Interviewer: The target is an AsnC family transcriptional regulator from Acidianus, possibly just one domain of it: MNLNESSGKPVSAIVLVNTDAGGEEEVYNRLREMKEVSQVFIVYGVYDVVAVVEASDMETLRNFISSSIRKIPKVRSTLTMIIMESKLQEKA

The starting antibody Fv, numbered sequentially along each chain, is: VH: EVKLLESGGGLVQPGGSQKLSCAASGFTISEAYMSWVRQAPGKGLEWIGEIKAGSGETNYTPSLKDKFIISRDNAKNTLYLQMSKVRSEDTALYYCARYRQRAILYWGQGTTLTVSS VL: DIVMTQAAFSNPVTLGTSASISCRSSKSLKGTFGQDQLYWYLQKPGQSPQLLIYQATNRHSGVPDRFSSSGSGTDFTLRISRVEAEDVGVYYCAQNLFTPMTFGGGTKLEIK

Predicted structure:
């Protein structure tokens, strides 16, 4: 799909990551160095690591998830949620 | 300590080819986003392209895409810039660079390519 | 490609006074979560560039607090209070929200 016609704003996603047992910190450390990763968290629950990712366009975002995140050692699976709209909370 | 050392510059004739090297130490090159940035004499900084951690996917400034190839040799912990069909406007200081997130944080000293007959 | 615009020279300043350097991008640099992906670099004479400011407003480790940066979206300003002789050089803004990464043309800081 050609996204050249879109708003000209960046595209972003939340990627939920399951890791091998004990692999959370290694996956976290690899993700935090990546340009497309704006935030990364180790979490408790069904998933082990959460990454907030941002790219220039949808094709770049999709390739990053499939080629860069899913191929990190100790990543078992991912679930991707594309962000359609966001609003900033008021700061103090 | 992160260090980047470029080499392979020098004099090249127009239309020729050249391969620049950047020896990295203090980190594993395949785990970092890396870039080449050049600076023509008396001019500003020009981003050439990047190579991603892990996947090794590359991106280039569109006008330079067919002239430059960024690659790495993980066993030698070395980044490369292959240049073809060089012209006088390619005369510049070429920096090897490593990102932290979206910033270029580490820069080498650069290696000079001079294109003249 | 995103065009980053800077004046080539700042107004000359007296040591100990303030200087301001402006940068404008052709497109908003604000990311989805409110962080502007605008970066400031200093290239001192004969040296490689060094990072001063990341994400528009944050000083890189070891950068003196007399450097500050403000702005959002498309317009950004680097301010240097109490200018010192070692601040001489060329200041570049850069964006890396969109690929390709692009630099401004650089602003040379001059001392009277």
């Amino acid at each position: 799909m050609n996204l050249n016609e879109s708003s000209g704003k960046p595209v972003s996603a939340i990627v939920l990551v399951n890791t091998d047992a004990g692999g959370e910190e290694e996956v976290y450390n690899r993700l935090r160095e990546m340009k497309e990763v704006s935030q990364v968290f180790i979490v408790y629950g069904v998933y082990d690591v959460v990454a907030v990712v941002e790219a220039s366009d949808m094709e770049t975002l999709r390739n990053f998830i499939s080629s860069s995140i899913r191929k990190i050692p100790k990543v078992r699976s991912t679930l991707t949620m594309i962000i359609m709209e966001s609003k900033l909370q008021e700061k103090a | 300590e992160v260090k980047l050392l470029e080499s392979g510059g020098g004099l090249v004739q127009p239309g020729g080819s050249q391969k620049l090297s950047c020896a990295a130490s203090g980190f594993t090159i395949s785990e970092a986003y890396m870039s080449w940035v050049r600076q023509a004499p008396g001019k500003g900084l020009e981003w050439i392209g990047e190579i991603k951690a892990g996947s090794g996917e590359t991106n280039y400034t569109p006008s330079l895409k067919d002239k430059f190839i960024i690659s790495r040799d993980n066993a030698k912990n070395t980044l490369y810039l292959q240049m073809s069909k060089v012209r006088s406007e390619d005369t510049a200081l070429y920096y090897c660079a490593r990102y932290r997130q979206r910033a270029i944080l580490y820069w080498g000293q650069g290696t000079t390519l001079t294109v003249s007959s | 490609d995103i065009v980053m615009t800077q004046a080539a020279f700042s107004n000359p300043v007296t040591l100990g006074t303030s200087a301001s350097i402006s940068c404008r991008s052709s497109k908003s640099l604000k990311g989805t979560f409110g962080q502007d992906q605008l970066y400031w670099y200093l290239q001192k004479p004969g040296q490689s560039p060094q990072l001063l400011i990341y994400q528009a407003t944050n000083r890189h480790s070891g950068v003196p607090d007399r450097f500050s940066s403000s702005g959002s979206g498309t317009d950004f300003t680097l301010r240097i209070s109490r200018v010192e002789a070692e601040d001489v050089g060329v200041y570049y803004c850069a964006q890396n929200l969109f690929t390709p990464m692009t630099f401004g043309g650089g602003t040379k800081l001059e001392i009277k």

Designer: All structures and binding outcomes here are predictions from modeled complexes, not measurements.

Interviewer: What does VL Gly31Lys in CDR-L1 do?

Designer: It is predicted to destabilize the complex severely, so the starting design remains the baseline. The glycine only grazes target Pro10 and Glu54, and with lysine the model finds no reliable binding arrangement. There may be little room for a side chain here.

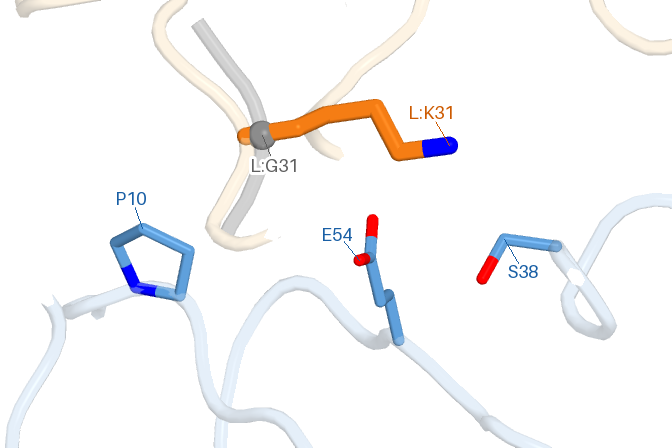
VL Gly31Lys near target Pro10, Ser38 and Glu54, with the old side chain gray, the new one orange and target residues blue. Dashes in these pictures mark polar contacts in a single prediction; only those that persist from model to model count as bonds in the text.

Interviewer: And VH Gly54Phe, in CDR-H2?

Designer: Predicted affinity is higher, and this mutant becomes the baseline. Glycine makes no stable contact, whereas the ring rests against target Arg30, Met34, Ile72 and Pro73. Covering that largely nonpolar patch probably outweighs two losses elsewhere: VH Arg98's salt bridge to target Glu33 and VL Thr99's hydrogen bond to target Ser56.

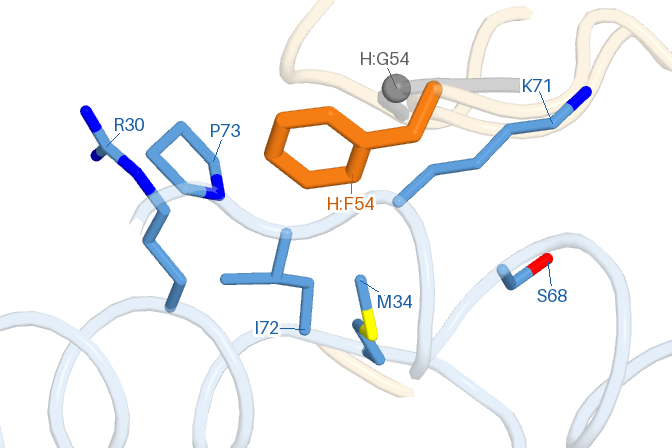
VH Gly54Phe with target Arg30, Met34, Ile72 and Pro73.

Interviewer: How does VH Ala32Tyr + Arg100His fare?

Designer: The pair is predicted to stabilize the complex, and both edits are kept. In CDR-H1, tyrosine packs against target Glu33, where alanine has no lasting contact. In CDR-H3, histidine replaces arginine's salt bridge to that glutamate with a hydrogen bond, and removes a positive charge near target Arg32. Either edit could account for the gain.

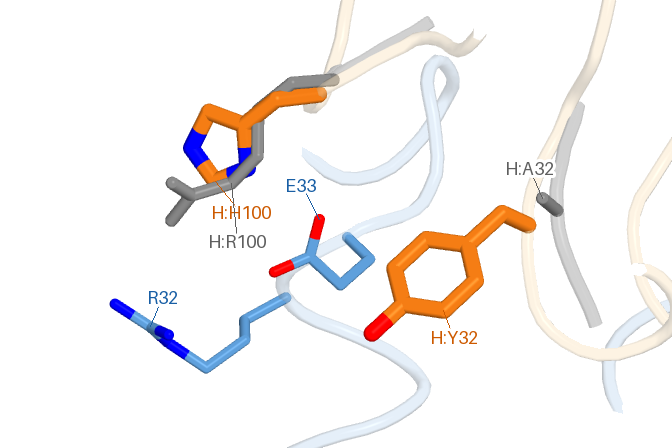
VH Ala32Tyr + Arg100His with target Arg32 and Glu33.

Interviewer: What about VL Thr32Asn, in CDR-L1?

Designer: By the model it is more likely to bind, so it joins the baseline. Threonine touches target Ser12 and hydrogen-bonds to Glu54. Asparagine keeps the Glu54 bonds, adds others to Ser12 and the Pro10 backbone, and packs against that proline. Its amide can both donate and accept hydrogen bonds, which seems to suit this polar spot.

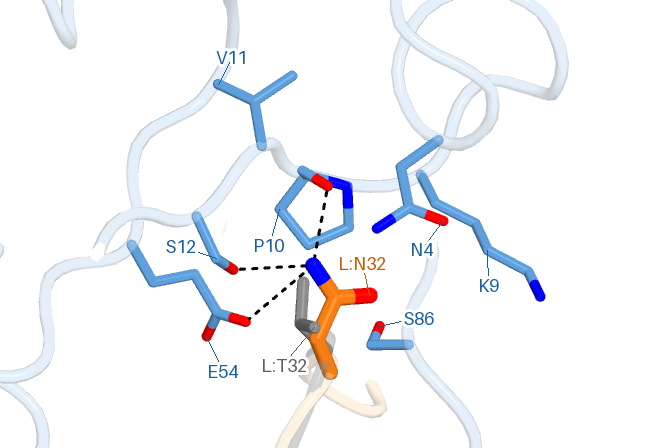
VL Thr32Asn with target Pro10, Ser12 and Glu54.

Interviewer: What happens with VH Phe54Glu + Arg102Lys?

Designer: Predicted affinity is lower, and the baseline stands. Glutamate forms a salt bridge with target Arg30 and still touches Ile72, but gives up Met34, Lys71 and Pro73. In CDR-H3, lysine retains arginine's contacts with target Lys35 but not its bond to the Glu54 backbone. VL Asn32 also loses a bond to that glutamate. The new salt bridge apparently cannot cover the combined losses.

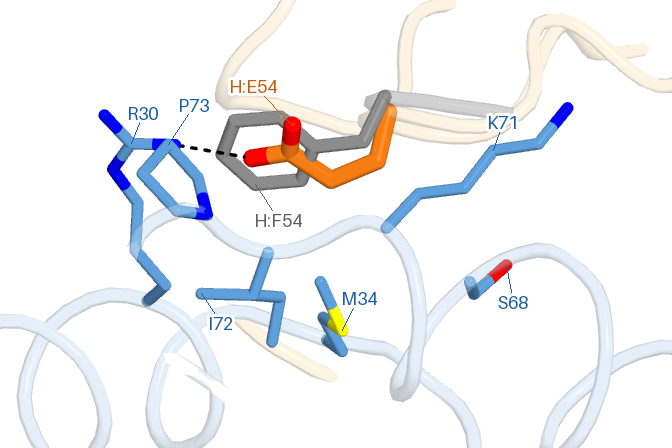
VH Phe54Glu with target Arg30, Met34, Lys71, Ile72 and Pro73.

Interviewer: And VH Tyr33Trp + Gln101His?

Designer: This mutant is far less likely to bind, by the model, and is dropped. Tryptophan loses tyrosine's hydrogen bond to target Glu36 and its packing against Met34. VH Lys52's salt bridge to Glu36 goes too, as does a VL Asn32 bond to target Glu54. Histidine preserves glutamine's bonds to the backbone of target Arg32 and Glu33. I suspect the disruption around Glu36, though the edits are not separated.

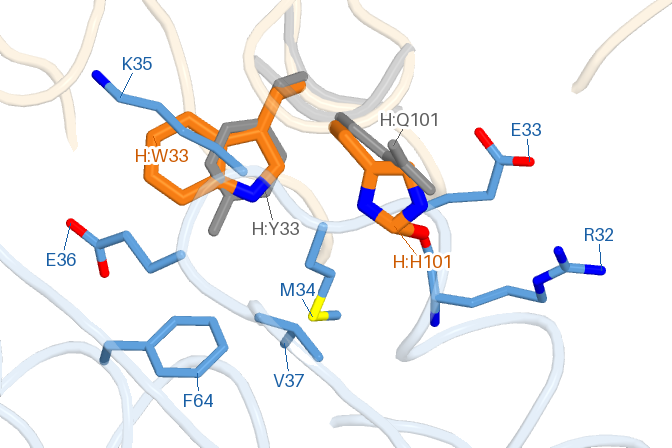
VH Tyr33Trp + Gln101His with target Arg32, Glu33, Met34, Lys35 and Glu36.

Interviewer: What does VH Glu31Tyr do in CDR-H1?

Designer: Predicted affinity is about the same, so glutamate stays. Both residues lie against target Arg30, but only glutamate makes a salt bridge. That charge pair appears dispensable when a ring takes its place.

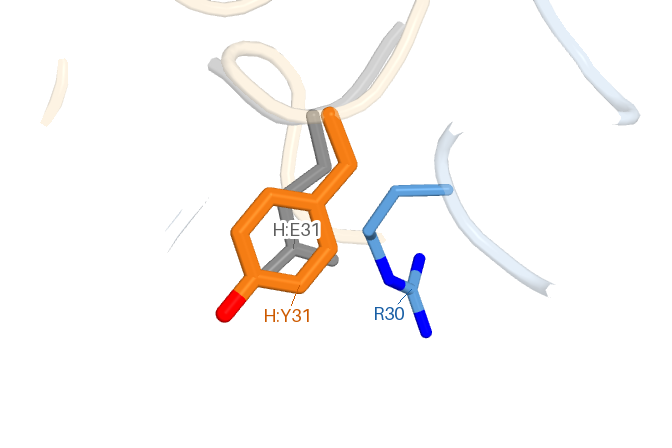
VH Glu31Tyr with target Arg30.

Interviewer: How about VH Ser55Trp + His100Lys?

Designer: Together they are predicted to destabilize the complex greatly, and neither is kept. Serine touches target Ser67 and hydrogen-bonds to Ser68. Tryptophan spreads over Arg30, Met34, Ser68 and Ile72, while neighboring VH Phe54 loses target Met34 and Lys71, so the rings may compete for one patch. Lysine also loses histidine's bond to target Glu33, despite its complementary charge.

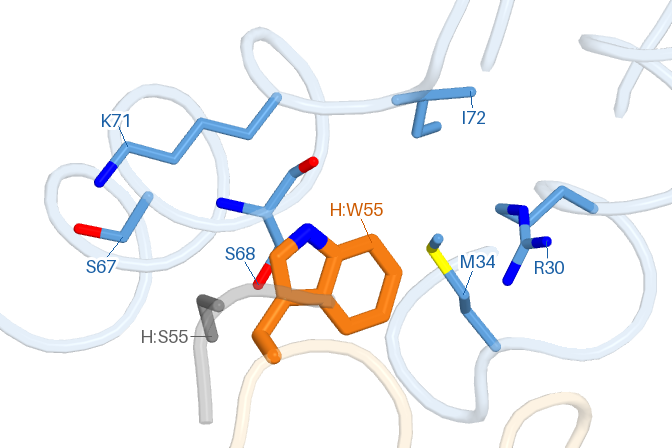
VH Ser55Trp with target Arg30, Met34, Ser67, Ser68 and Ile72.

Interviewer: What comes of VH Glu57Asp, in CDR-H2?

Designer: The model sees little change, and the baseline holds. The shorter acid hydrogen-bonds to target Ser67 instead of Asn63. VH Ser55 loses its contacts with target Ser67 and Ser68, suggesting that bonds along this helix can be traded.

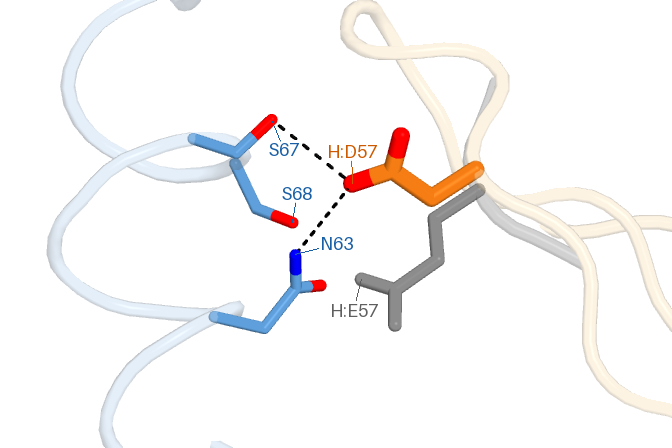
VH Glu57Asp with target Asn63, Ser67 and Ser68.

Interviewer: And VH Gln101Gly + VL Asn32Leu?

Designer: Predicted affinity falls sharply, so both are discarded. Glycine keeps the backbone bond with target Glu33 but loses glutamine's packing there and its bond to the Arg32 backbone. Leucine packs against target Pro10, Val11 and Glu54, yet cannot make asparagine's side-chain hydrogen bonds. Both edits remove an amide, and either loss could matter.

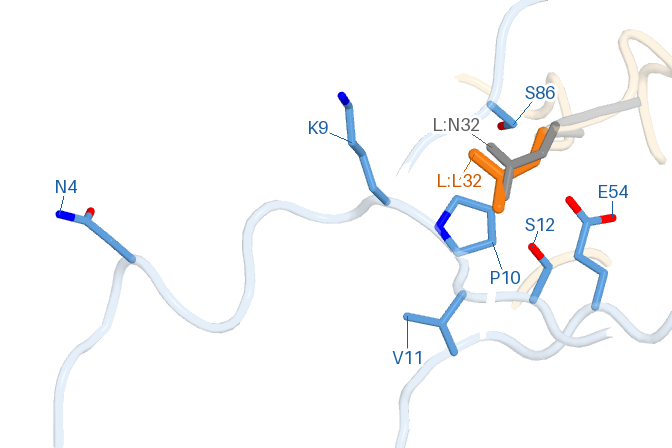
VL Asn32Leu with target Pro10, Val11, Ser12 and Glu54.

Interviewer: What about VH Ser55Asp?

Designer: It is much less likely to bind, by the model, and is set aside. Aspartate only brushes target Ser67, Ser68 and Lys71, without serine's hydrogen bond. VH Phe54 shifts toward target Ser68 and away from Arg30 and Lys71, and VH Glu31 loses its salt bridge. The effect seems to spread beyond the edited residue.

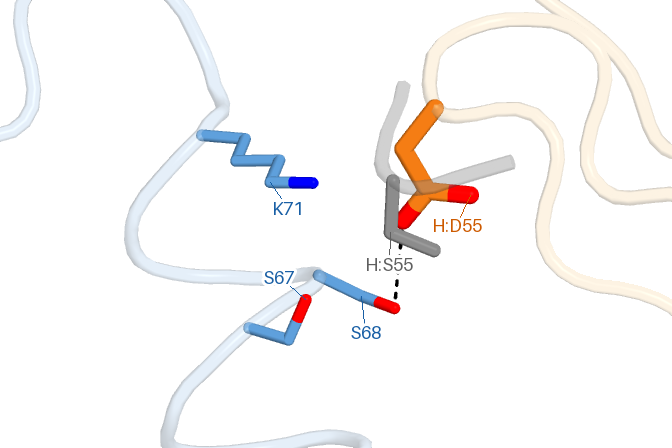
VH Ser55Asp with target Ser67, Ser68 and Lys71.

Interviewer: And VH Ser55Gln?

Designer: Predicted affinity is far lower, and serine stays. Glutamine still hydrogen-bonds to target Ser68, so that bond is not enough. It loses target Ser67, VH Phe54 comes off target Arg30 and Met34, and the VH Glu31 salt bridge breaks again.

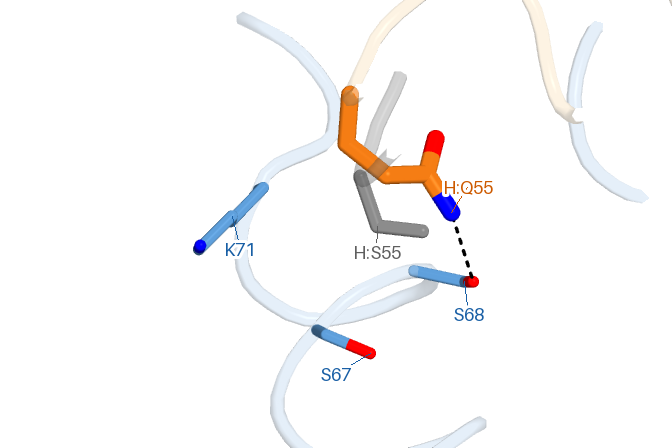
VH Ser55Gln with target Ser67, Ser68 and Lys71.

Interviewer: How does VL Lys27Arg in CDR-L1 compare?

Designer: Predicted binding is essentially unchanged, so lysine remains. Arginine makes the same hydrogen bond to the backbone of target Gly8, without lysine's packing there. Either long, basic donor seems adequate.

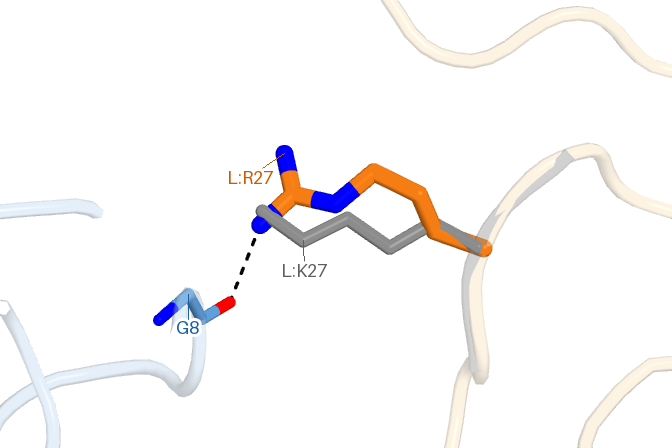
VL Lys27Arg with target Gly8.

Interviewer: What of VH Tyr32Val + VL Gly31Asp?

Designer: The model predicts strong destabilization, leaving the baseline as it is. Valine loses tyrosine's contact with target Glu33. Aspartate presses against target Glu54, which glycine only skims, bringing two negative charges together. Both could hurt. Since lysine also fares badly at VL position 31, crowding may matter as well as charge.

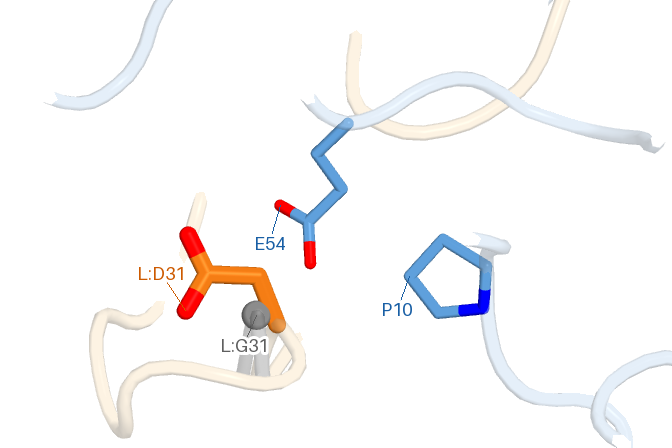
VL Gly31Asp with target Pro10 and Glu54.

Interviewer: And VH Ser55Pro?

Designer: Predicted affinity is lower, though less drastically than with aspartate or glutamine, and the edit is not kept. Proline touches target Ser67 and Ser68 without serine's hydrogen bond. VH Phe54 gains a backbone bond to Ser68 but leaves Arg30 and Met34, and VH Glu31 loses its salt bridge. Every replacement at position 55 disturbs Phe54's packing, so serine's main role may be to let that ring settle.

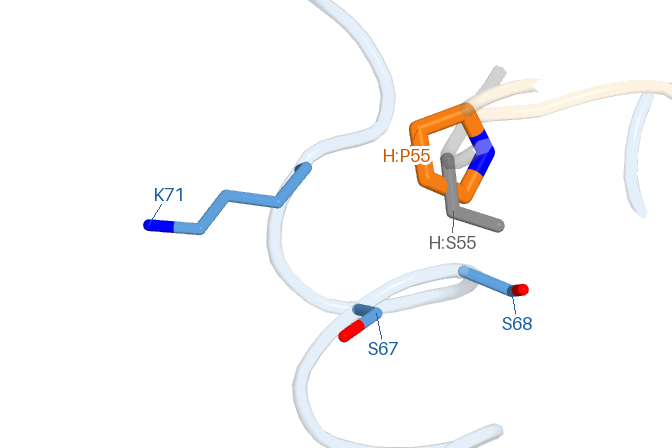
VH Ser55Pro with target Ser67, Ser68 and Lys71.

Interviewer: Which design comes out best?

Designer: The one with VH Ala32Tyr + Gly54Phe + Arg100His and VL Thr32Asn. Its modeled interface is confident, and it is predicted to bind far better than the start: VH: EVKLLESGGGLVQPGGSQKLSCAASGFTISEYYMSWVRQAPGKGLEWIGEIKAFSGETNYTPSLKDKFIISRDNAKNTLYLQMSKVRSEDTALYYCARYHQRAILYWGQGTTLTVSS VL: DIVMTQAAFSNPVTLGTSASISCRSSKSLKGNFGQDQLYWYLQKPGQSPQLLIYQATNRHSGVPDRFSSSGSGTDFTLRISRVEAEDVGVYYCAQNLFTPMTFGGGTKLEIK

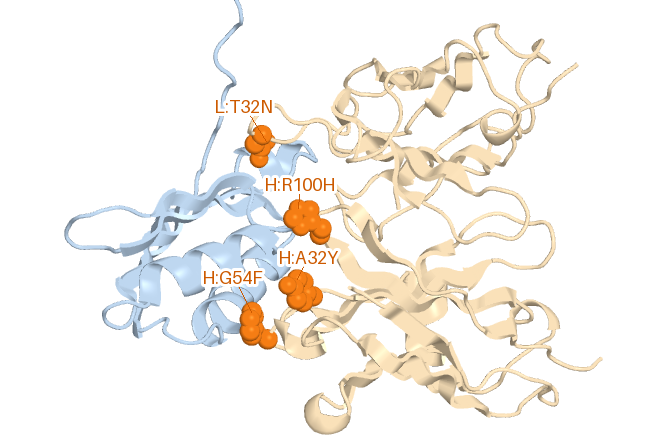
The final complex, with the target pale blue, the binder pale orange and side chains that differ from the start as orange spheres.

Interviewer: What does this target want from a binder?

Designer: The predictions favor an aromatic ring at VH 54 on the target's patch of Arg30, Met34, Ile72 and Pro73, with a small serine beside it at VH 55. Around target Glu33, they favor tyrosine at VH 32 paired with histidine at VH 100. At VL 32, they favor an amide bonding to target Pro10, Ser12 and Glu54.

VH Tyr33, Gln101 and Arg102 hold the target stretch from Arg32 to Glu36 and look worth preserving, although they change only in paired edits. VH 31, VH 57 and VL 27 each tolerate the substitution tried. The model argues against bulk, charge or proline at VH 55, a charged side chain in place of VL Gly31, and trading established packing or hydrogen bonds for a hoped-for salt bridge.